Researcher: The target is a protein-tyrosine-phosphatase from Saprolegniaceae.

Target sequence: MHTAAPTVADEEGHSKQRQKDSFRKFWQGMLTQKYLTSDNQPVPVLPHLYIGSIGAGANWDALCELGITYVLVASETVAFTFESSKRFEYLRVGVPDDPSAQIIDFFDQSNAFIARGRDGGNHILVHCFAGKSRSATLVLAYLIAAEGHSYESALAVLRQTRPQAQPNHGHVGYMISTGLLMFVIDLPSS

Starting binder sequence: SISEQEFFEELLDKMEKMIEELPESKKKKAIKLFKKFKKYLKKFSDDEDIIKKMDKIIEEFLELVD

The two are predicted to dock like this:
């Protein structure tokens, strides 16, 4: 019975794979460090509603200080950073940041979760990796559907505190159309 | 800040050293990817699309490291 020791080629292959993995970790660590140090505060949009980057989602002290206990993560890959603490109720909207992505299909679920995260003194953070596109889209959808904004008015509200917010162009047309419809429906019937 | 500059400089230094260790047959492609990466790094922003493009360049570069 043969228990073969690894060959020199096997160990070189493992060493090269570890080198590549270390480089990826360094690159990803640099990106994360950027957000952890310079863009790491949940930013208010409405009472009890915050937006941010992965840095905000990883900022335990800020989350606790703001009383945030609901966290919506708009990413396929960004972790539920403090899931093991059991302090936070998490929801994932797992879509890529891509014009063809069907983030619109999640608006009802996302809006309901945001509403719960704002109810009864609760506070919610909506974040993605950079806090500029996917999380902005979900917050705008909520402002339009639940708060009666047009797209333009919702974007103006969001940009007062998150000026870099820039929804993916592929979803803007839907939100404009929905906002115009909500404006017309809200006309007084008296 | 100075710490972000240090990270970028260290990242670029690592890529250059990896290029020096490549077989000559792979160096031309690796240098092309390196130059493309540096171009995006000068335009570096919080835009996730830019970051994803830089990620893709990194993965293509690392595929040359056997």
């Amino acid at each position: 019975m043969h228990t073969a020791a690894p060959t020199v080629a096997d160990e070189e292959g493992h060493s090269k794979q570890r080198q590549k993995d270390s480089f990826r970790k360094f690159w990803q660590g640099m990106l994360t460090q950027k957000y952890l140090t310079s863009d790491n505060q949940p930013v208010p949009v409405l009472p009890h509603l915050y937006i941010g980057s992965i840095g905000a989602g990883a900022n335990w002290d800020a989350l606790c200080e703001l009383g945030i206990t609901y966290v919506l993560v708009a990413s396929e890959t960004v972790a539920f950073t403090f899931e093991s603490s059991k302090r936070f109720e998490y929801l994932r909207v797992g879509v890529p940041d891509d014009p063809s992505a069907q983030i619109i299909d999640f608006f009802d679920q996302s809006n309901a979760f945001i509403a719960r995260g704002r109810d009864g003194g609760n506070h919610i953070l909506v974040h993605c990796f950079a806090g500029k596109s996917r999380s902005a889209t979900l917050v705008l959808a909520y402002l339009i559907a639940a708060e009666g904004h047009s797209y333009e008015s919702a974007l103006a509200v969001l940009r007062q505190t998150r000026p870099q917010a820039q929804p993916n162009h592929g979803h803007v047309g839907y939100m404009i159309s929905t906002g115009l419809l909500m404006f017309v429906i809200d006309l007084p019937s008296s | 800040s100075i710490s972000e500059q240090e990270f970028f400089e260290e990242l670029l230094d690592k890529m250059e050293k990896m290029i020096e260790e490549l077989p000559e047959s792979k160096k031309k492609k690796a240098i092309k990817l390196f130059k493309k990466f540096k171009k995006y790094l000068k335009k570096f922003s919080d835009d996730e699309d830019i970051i994803k493009k830089m990620d893709k360049i990194i993965e293509e570069f690392l595929e040359l490291v056997d």

Modeller: All the structures and binding effects discussed here come from computation, with none measured experimentally.

Researcher: The first round makes the replacement D46V, in the loop before the binder's third helix. What happens?

Modeller: It is predicted to strengthen binding greatly. The aspartate forms a salt bridge with the target's K34 and a backbone hydrogen bond to Y35, and touches K132, but it also sits near the negatively charged D39. Valine gives up those bonds and packs against K34, Y35 and D39. Elsewhere, the binder's L11 reaches the target's M30, its F44 reaches W27, and its E48 is no longer close to the target's D97. Relief from charge repulsion and better nonpolar packing probably outweigh the lost bonds. D46V is carried forward.

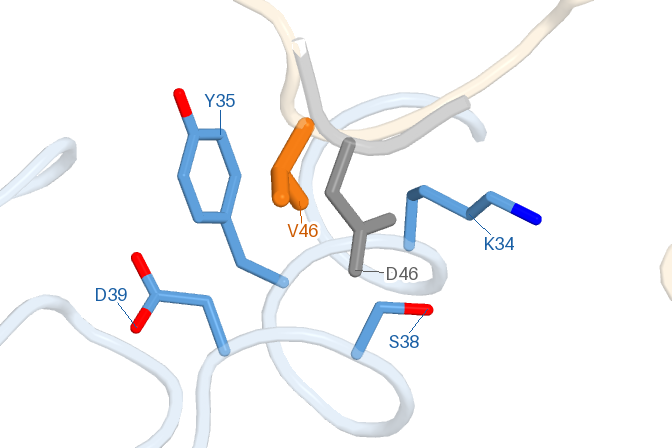
D46V near the target's K34, Y35, S38 and D39, with the old binder laid onto the new pose; in the close-ups, old side chains are gray, new ones orange and target residues blue. These views use one predicted model apiece and draw its polar contacts as dashes; the discussion ignores those that don't recur across predictions.

Researcher: What about S45W, next door in the same loop?

Modeller: The modelled interaction gets weaker. Serine only grazes the target's K34, while tryptophan lies against it. However, the binder's E4 loses its salt bridge to that lysine, and V46 loses its packing on K34 and Y35. The bulky ring seems to displace more useful contacts than it adds, so serine stays.

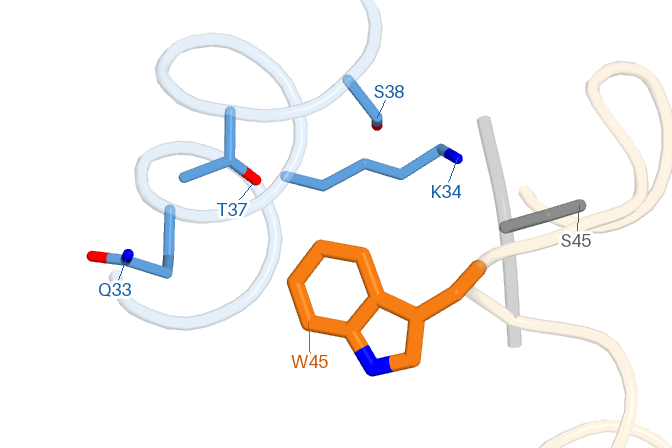
S45W beside the target's Q33, K34, T37 and S38.

Researcher: The next round pairs F44Y, also in that loop, with E59K in the third helix.

Modeller: Together they are predicted to destabilize the complex severely. Tyrosine keeps the phenylalanine's contacts with the target's W27, L31 and K34 and adds M30, though it brings a polar hydroxyl to a largely nonpolar patch. At position 59, glutamate forms a salt bridge with the target's R24, whereas lysine shares the arginine's charge and finds no lasting partner. Either replacement could be responsible, and neither is kept.

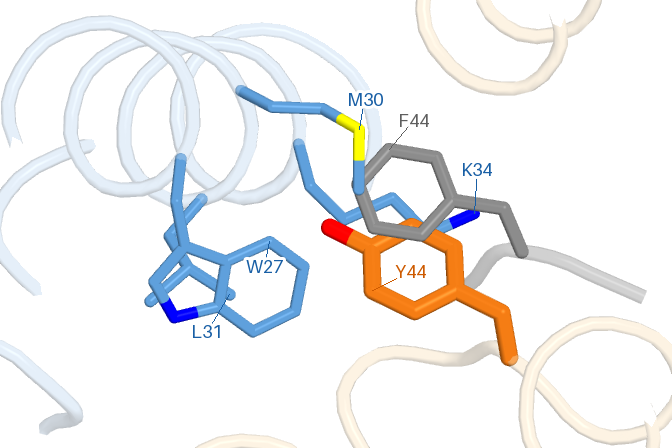
F44Y among the target's W27, M30, L31 and K34.

Researcher: How do L62F and D66T fare, near the binder's C-terminus?

Modeller: The pair is predicted to be highly deleterious. In the best design so far, L62 nestles against the target's K20, F23 and R24, and D66 pairs with the charge of K20. The variant has no reliable bound arrangement, so I can't describe its contacts. Phenylalanine may be too large for the leucine's place, and threonine cannot form a salt bridge, but these effects aren't separated. Both are discarded.

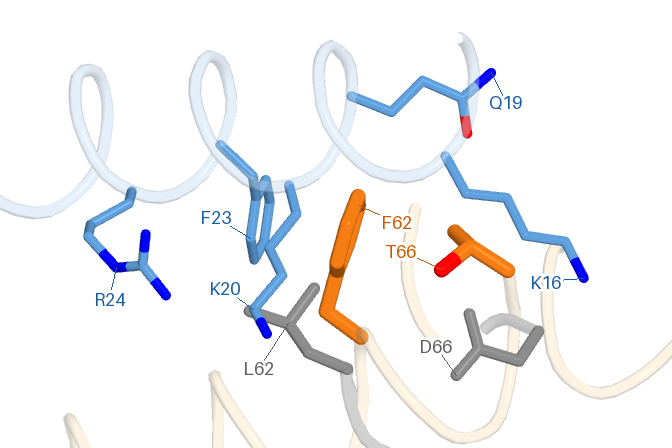
L62F and D66T with the target's K16, Q19, K20, F23 and R24.

Researcher: And F7Q with L11F, in the binder's first helix?

Modeller: That combination is predicted to strengthen binding. Glutamine lies against the target's F26 and M30, as the phenylalanine did. Position 11 also keeps its partners, F23, F26, W27 and M30. Elsewhere, the binder's F61 gains contact with F23, while D66 loses its salt bridge to K20. A larger ring at 11 plausibly fills this aromatic patch better, but the credit belongs to the pair. Both join D46V in the best design so far.

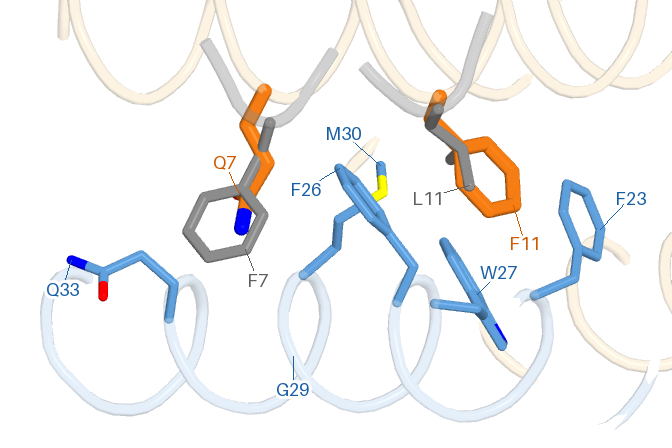
L11F and F7Q facing the target's F23, F26, W27, G29, M30 and Q33.

Researcher: What comes of F37M in the second helix, together with E48P in the third?

Modeller: They are predicted to be roughly neutral. F37 rests on the target's W27, a contact methionine doesn't sustain. E48 lies against the target's K132, which proline hardly reaches, and the binder's L62 loses a backbone hydrogen bond to K20. These losses don't explain the unchanged outcome; the contacts may be dispensable, or the replacements may offset each other. The design stays as it was.

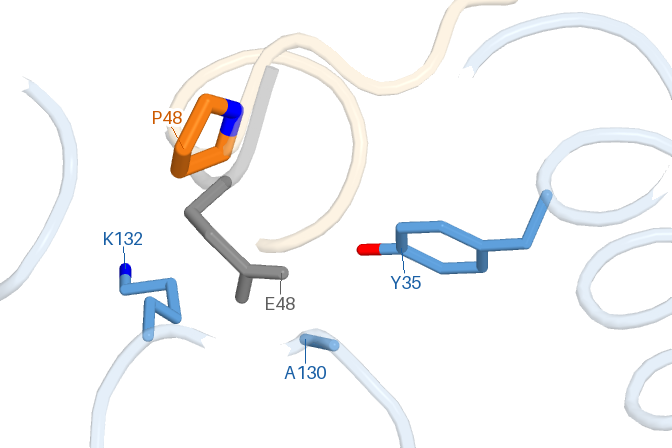
E48P near the target's Y35, A130 and K132.

Researcher: Suppose V46A is combined with L62F.

Modeller: The modelled interaction gets much weaker, and the binder's placement becomes too uncertain to read contacts from. Alanine offers less surface than valine for the target's K34, Y35 and D39. Phenylalanine again replaces a leucine that fits against K20, F23 and R24. Both variants containing L62F lose a dependable placement, which casts suspicion on it, although it never appears alone. V46 and L62 remain.

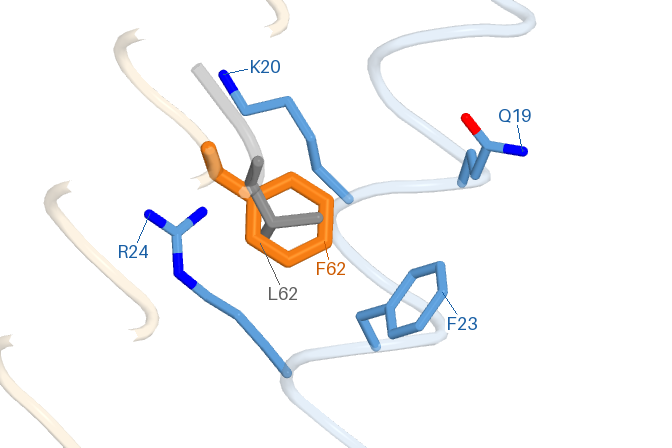
L62F beside the target's Q19, K20, F23 and R24.

Researcher: What does the round with F44W and E48D give?

Modeller: Binding is predicted to weaken. Tryptophan touches the same target residues as phenylalanine does here: W27, M30, L31 and K34. Aspartate stays against the target's K132 and even adds a salt bridge, while the binder's Q7 loses contact with F26. The contacts offer no clear explanation, though the larger ring may shift the fit. Neither replacement is adopted.

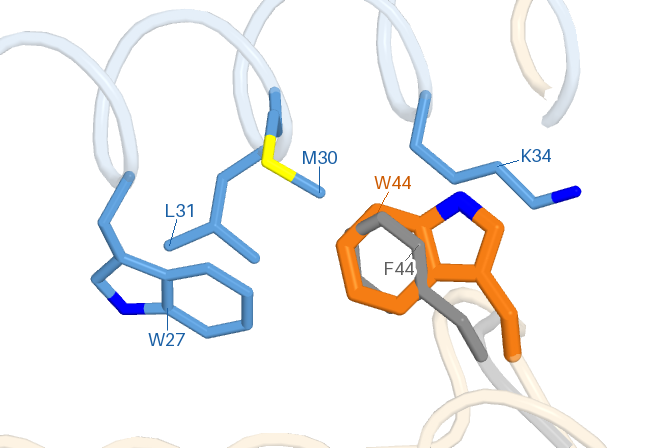
F44W with the target's W27, M30, L31 and K34.

Researcher: Now F11L, restoring the original leucine, along with F44Q?

Modeller: These are predicted to weaken binding sharply. Leucine still meets the target's F23, F26, W27 and M30, but the binder's F61 no longer reaches F23. Glutamine at 44 holds none of the ring's contacts with W27, M30, L31 and K34. Losing that nonpolar packing is a likely cause, though undoing L11F may contribute. Both phenylalanines stay.

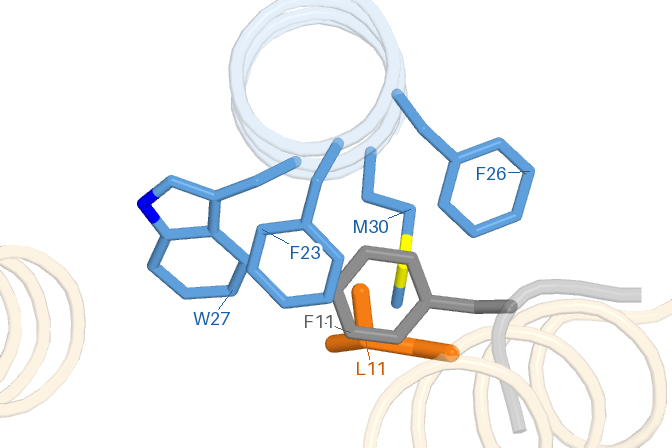
F11L against the target's F23, F26, W27 and M30.

Researcher: How about E4K, early in the first helix, with E59T?

Modeller: A large destabilization of the complex is predicted. Two salt bridges disappear: the binder's E4 with the target's K34, and E59 with R24. The new lysine puts a positive charge beside K34, and threonine makes no persistent target contact. The binder's F44 gains a backbone hydrogen bond to K34, apparently too little to compensate. I can't divide the loss between the replacements, and both glutamates are retained.

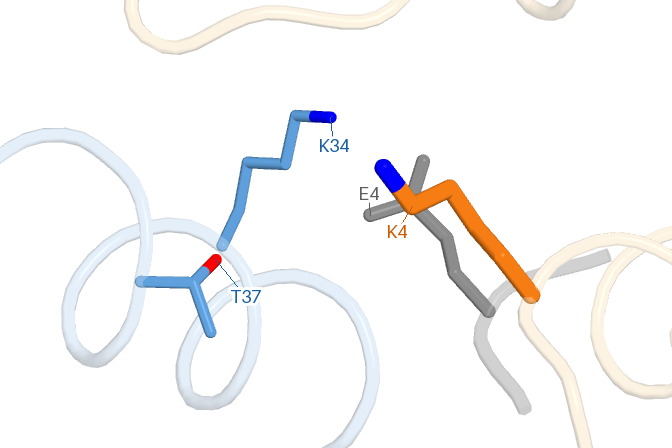
E4K near the target's K34 and T37.

Researcher: Next come E21Y in the first helix and F61Q in the third.

Modeller: The modelled interaction becomes far weaker, with no trustworthy picture of the complex. Beforehand, E21 only brushes the target's Q19, while F61 packs against F23. Swapping that ring for a polar amide could loosen the contact or the binder's own core, but an effect of the tyrosine can't be excluded. The pair is dropped.

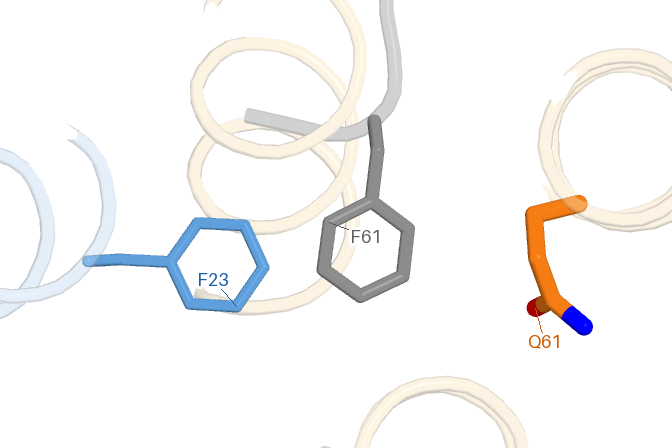
F61Q beside the target's F23, with the variant laid onto the earlier design's pose.

Researcher: What does F11H do by itself?

Modeller: It is predicted to be strongly deleterious. Phenylalanine sits among the target's F23, F26, W27 and M30, whereas with histidine the binder has no well-defined position on the target. Histidine is aromatic too, but its polar nitrogens need hydrogen-bond partners when buried. Since leucine also packs here, nonpolar character seems to matter more than having a ring. F11 is kept.

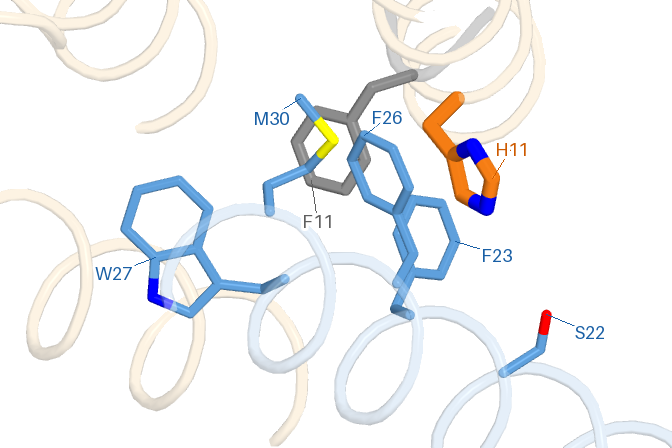
F11H with the target's S22, F23, F26, W27 and M30.

Researcher: And E59P on its own?

Modeller: Proline there is predicted to destabilize the complex. The salt bridge with the target's R24 goes, and proline makes no stable contact in its place. The binder's D66 regains its salt bridge with K20, but Q7 loses M30. Proline can distort a helix, so charge may not be the whole story. Still, the lysine, threonine and proline variants all lack the R24 pairing and all fare worse, which suggests it is useful. E59 stays.

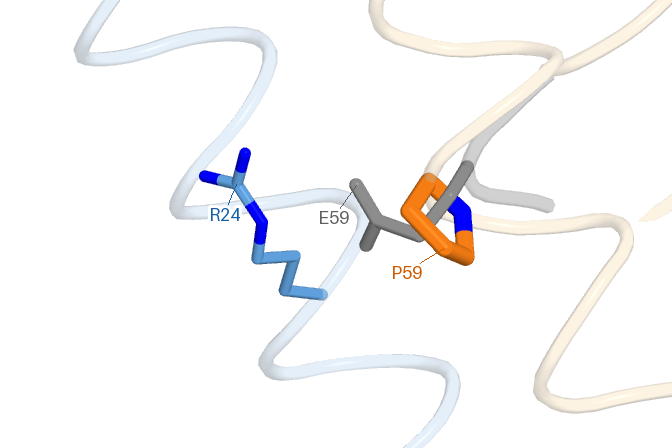
E59P opposite the target's R24.

Researcher: What is the outcome for L62D?

Modeller: Predicted binding weakens greatly. Leucine packs on the target's K20, F23 and R24, with a backbone hydrogen bond to K20. Aspartate still touches K20 and forms a salt bridge with R24, but loses F23 and the hydrogen bond. The binder's E59 loses its own bridge to R24, and Q7 leaves F26 and M30. New links from the binder's K14 to S22 and D66 to K20 don't rescue it. Despite the positive charges nearby, this site appears to need nonpolar packing, so leucine remains.

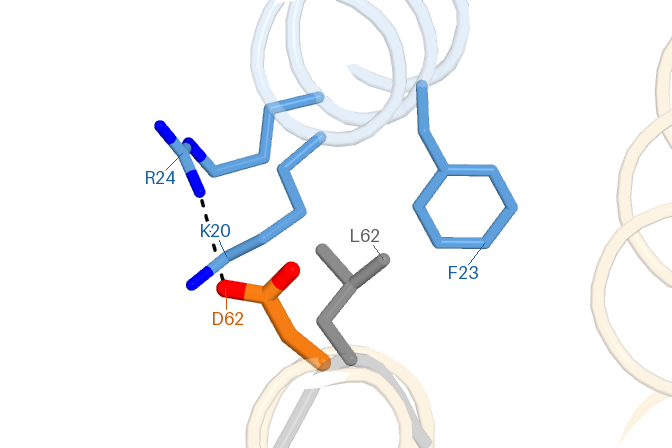
L62D among the target's K20, F23 and R24.

Researcher: What about E60Q, in the third helix?

Modeller: The modelled interaction is essentially unchanged. Neither glutamate nor glutamine has a consistent contact with the target, so this charge probably matters little, unlike its neighbour at 59. The replacement isn't carried forward.

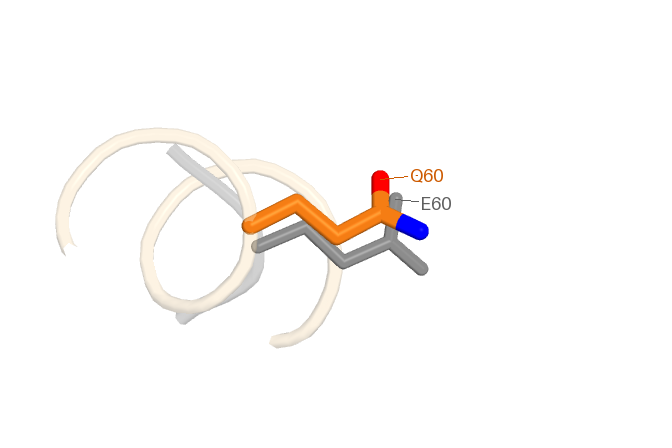
E60Q, with no target residue close enough to be drawn.

Researcher: Which design is best overall?

Modeller: The one carrying F7Q, L11F and D46V. It is predicted to bind much more strongly than the starting design, and its interface is modelled with confidence.

Final binder sequence: SISEQEQFEEFLDKMEKMIEELPESKKKKAIKLFKKFKKYLKKFSVDEDIIKKMDKIIEEFLELVD

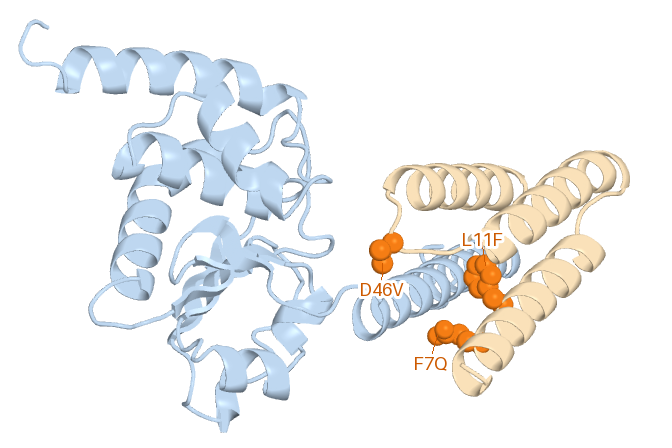
The whole final complex, with the target pale blue, the binder pale orange and side chains that differ from the start as orange spheres.

Researcher: So what does this target want from a binder?

Modeller: The predictions favor nonpolar coverage of the target's F23, F26, W27, M30 and L31. The binder supplies it with phenylalanines at 11, 44 and 61 and leucine at 62, supported by F8, M15, M18, I51, M54 and I58, which no round varies. Single replacements argue most directly for keeping 11 and 62 nonpolar; the evidence at 44 and 61 comes from pairs. Glutamine serves at 7 alongside F11.

Around that patch, they favor a compact, uncharged valine at 46, near the target's Y35 and D39, and glutamates at 4 and 59 facing K34 and R24. They disfavor polar side chains in the nonpolar patch, tryptophan at 45, proline at 59 and, less certainly, larger side chains at 44 and 62. They also caution against placing like charges together, or buying a salt bridge at the expense of close packing.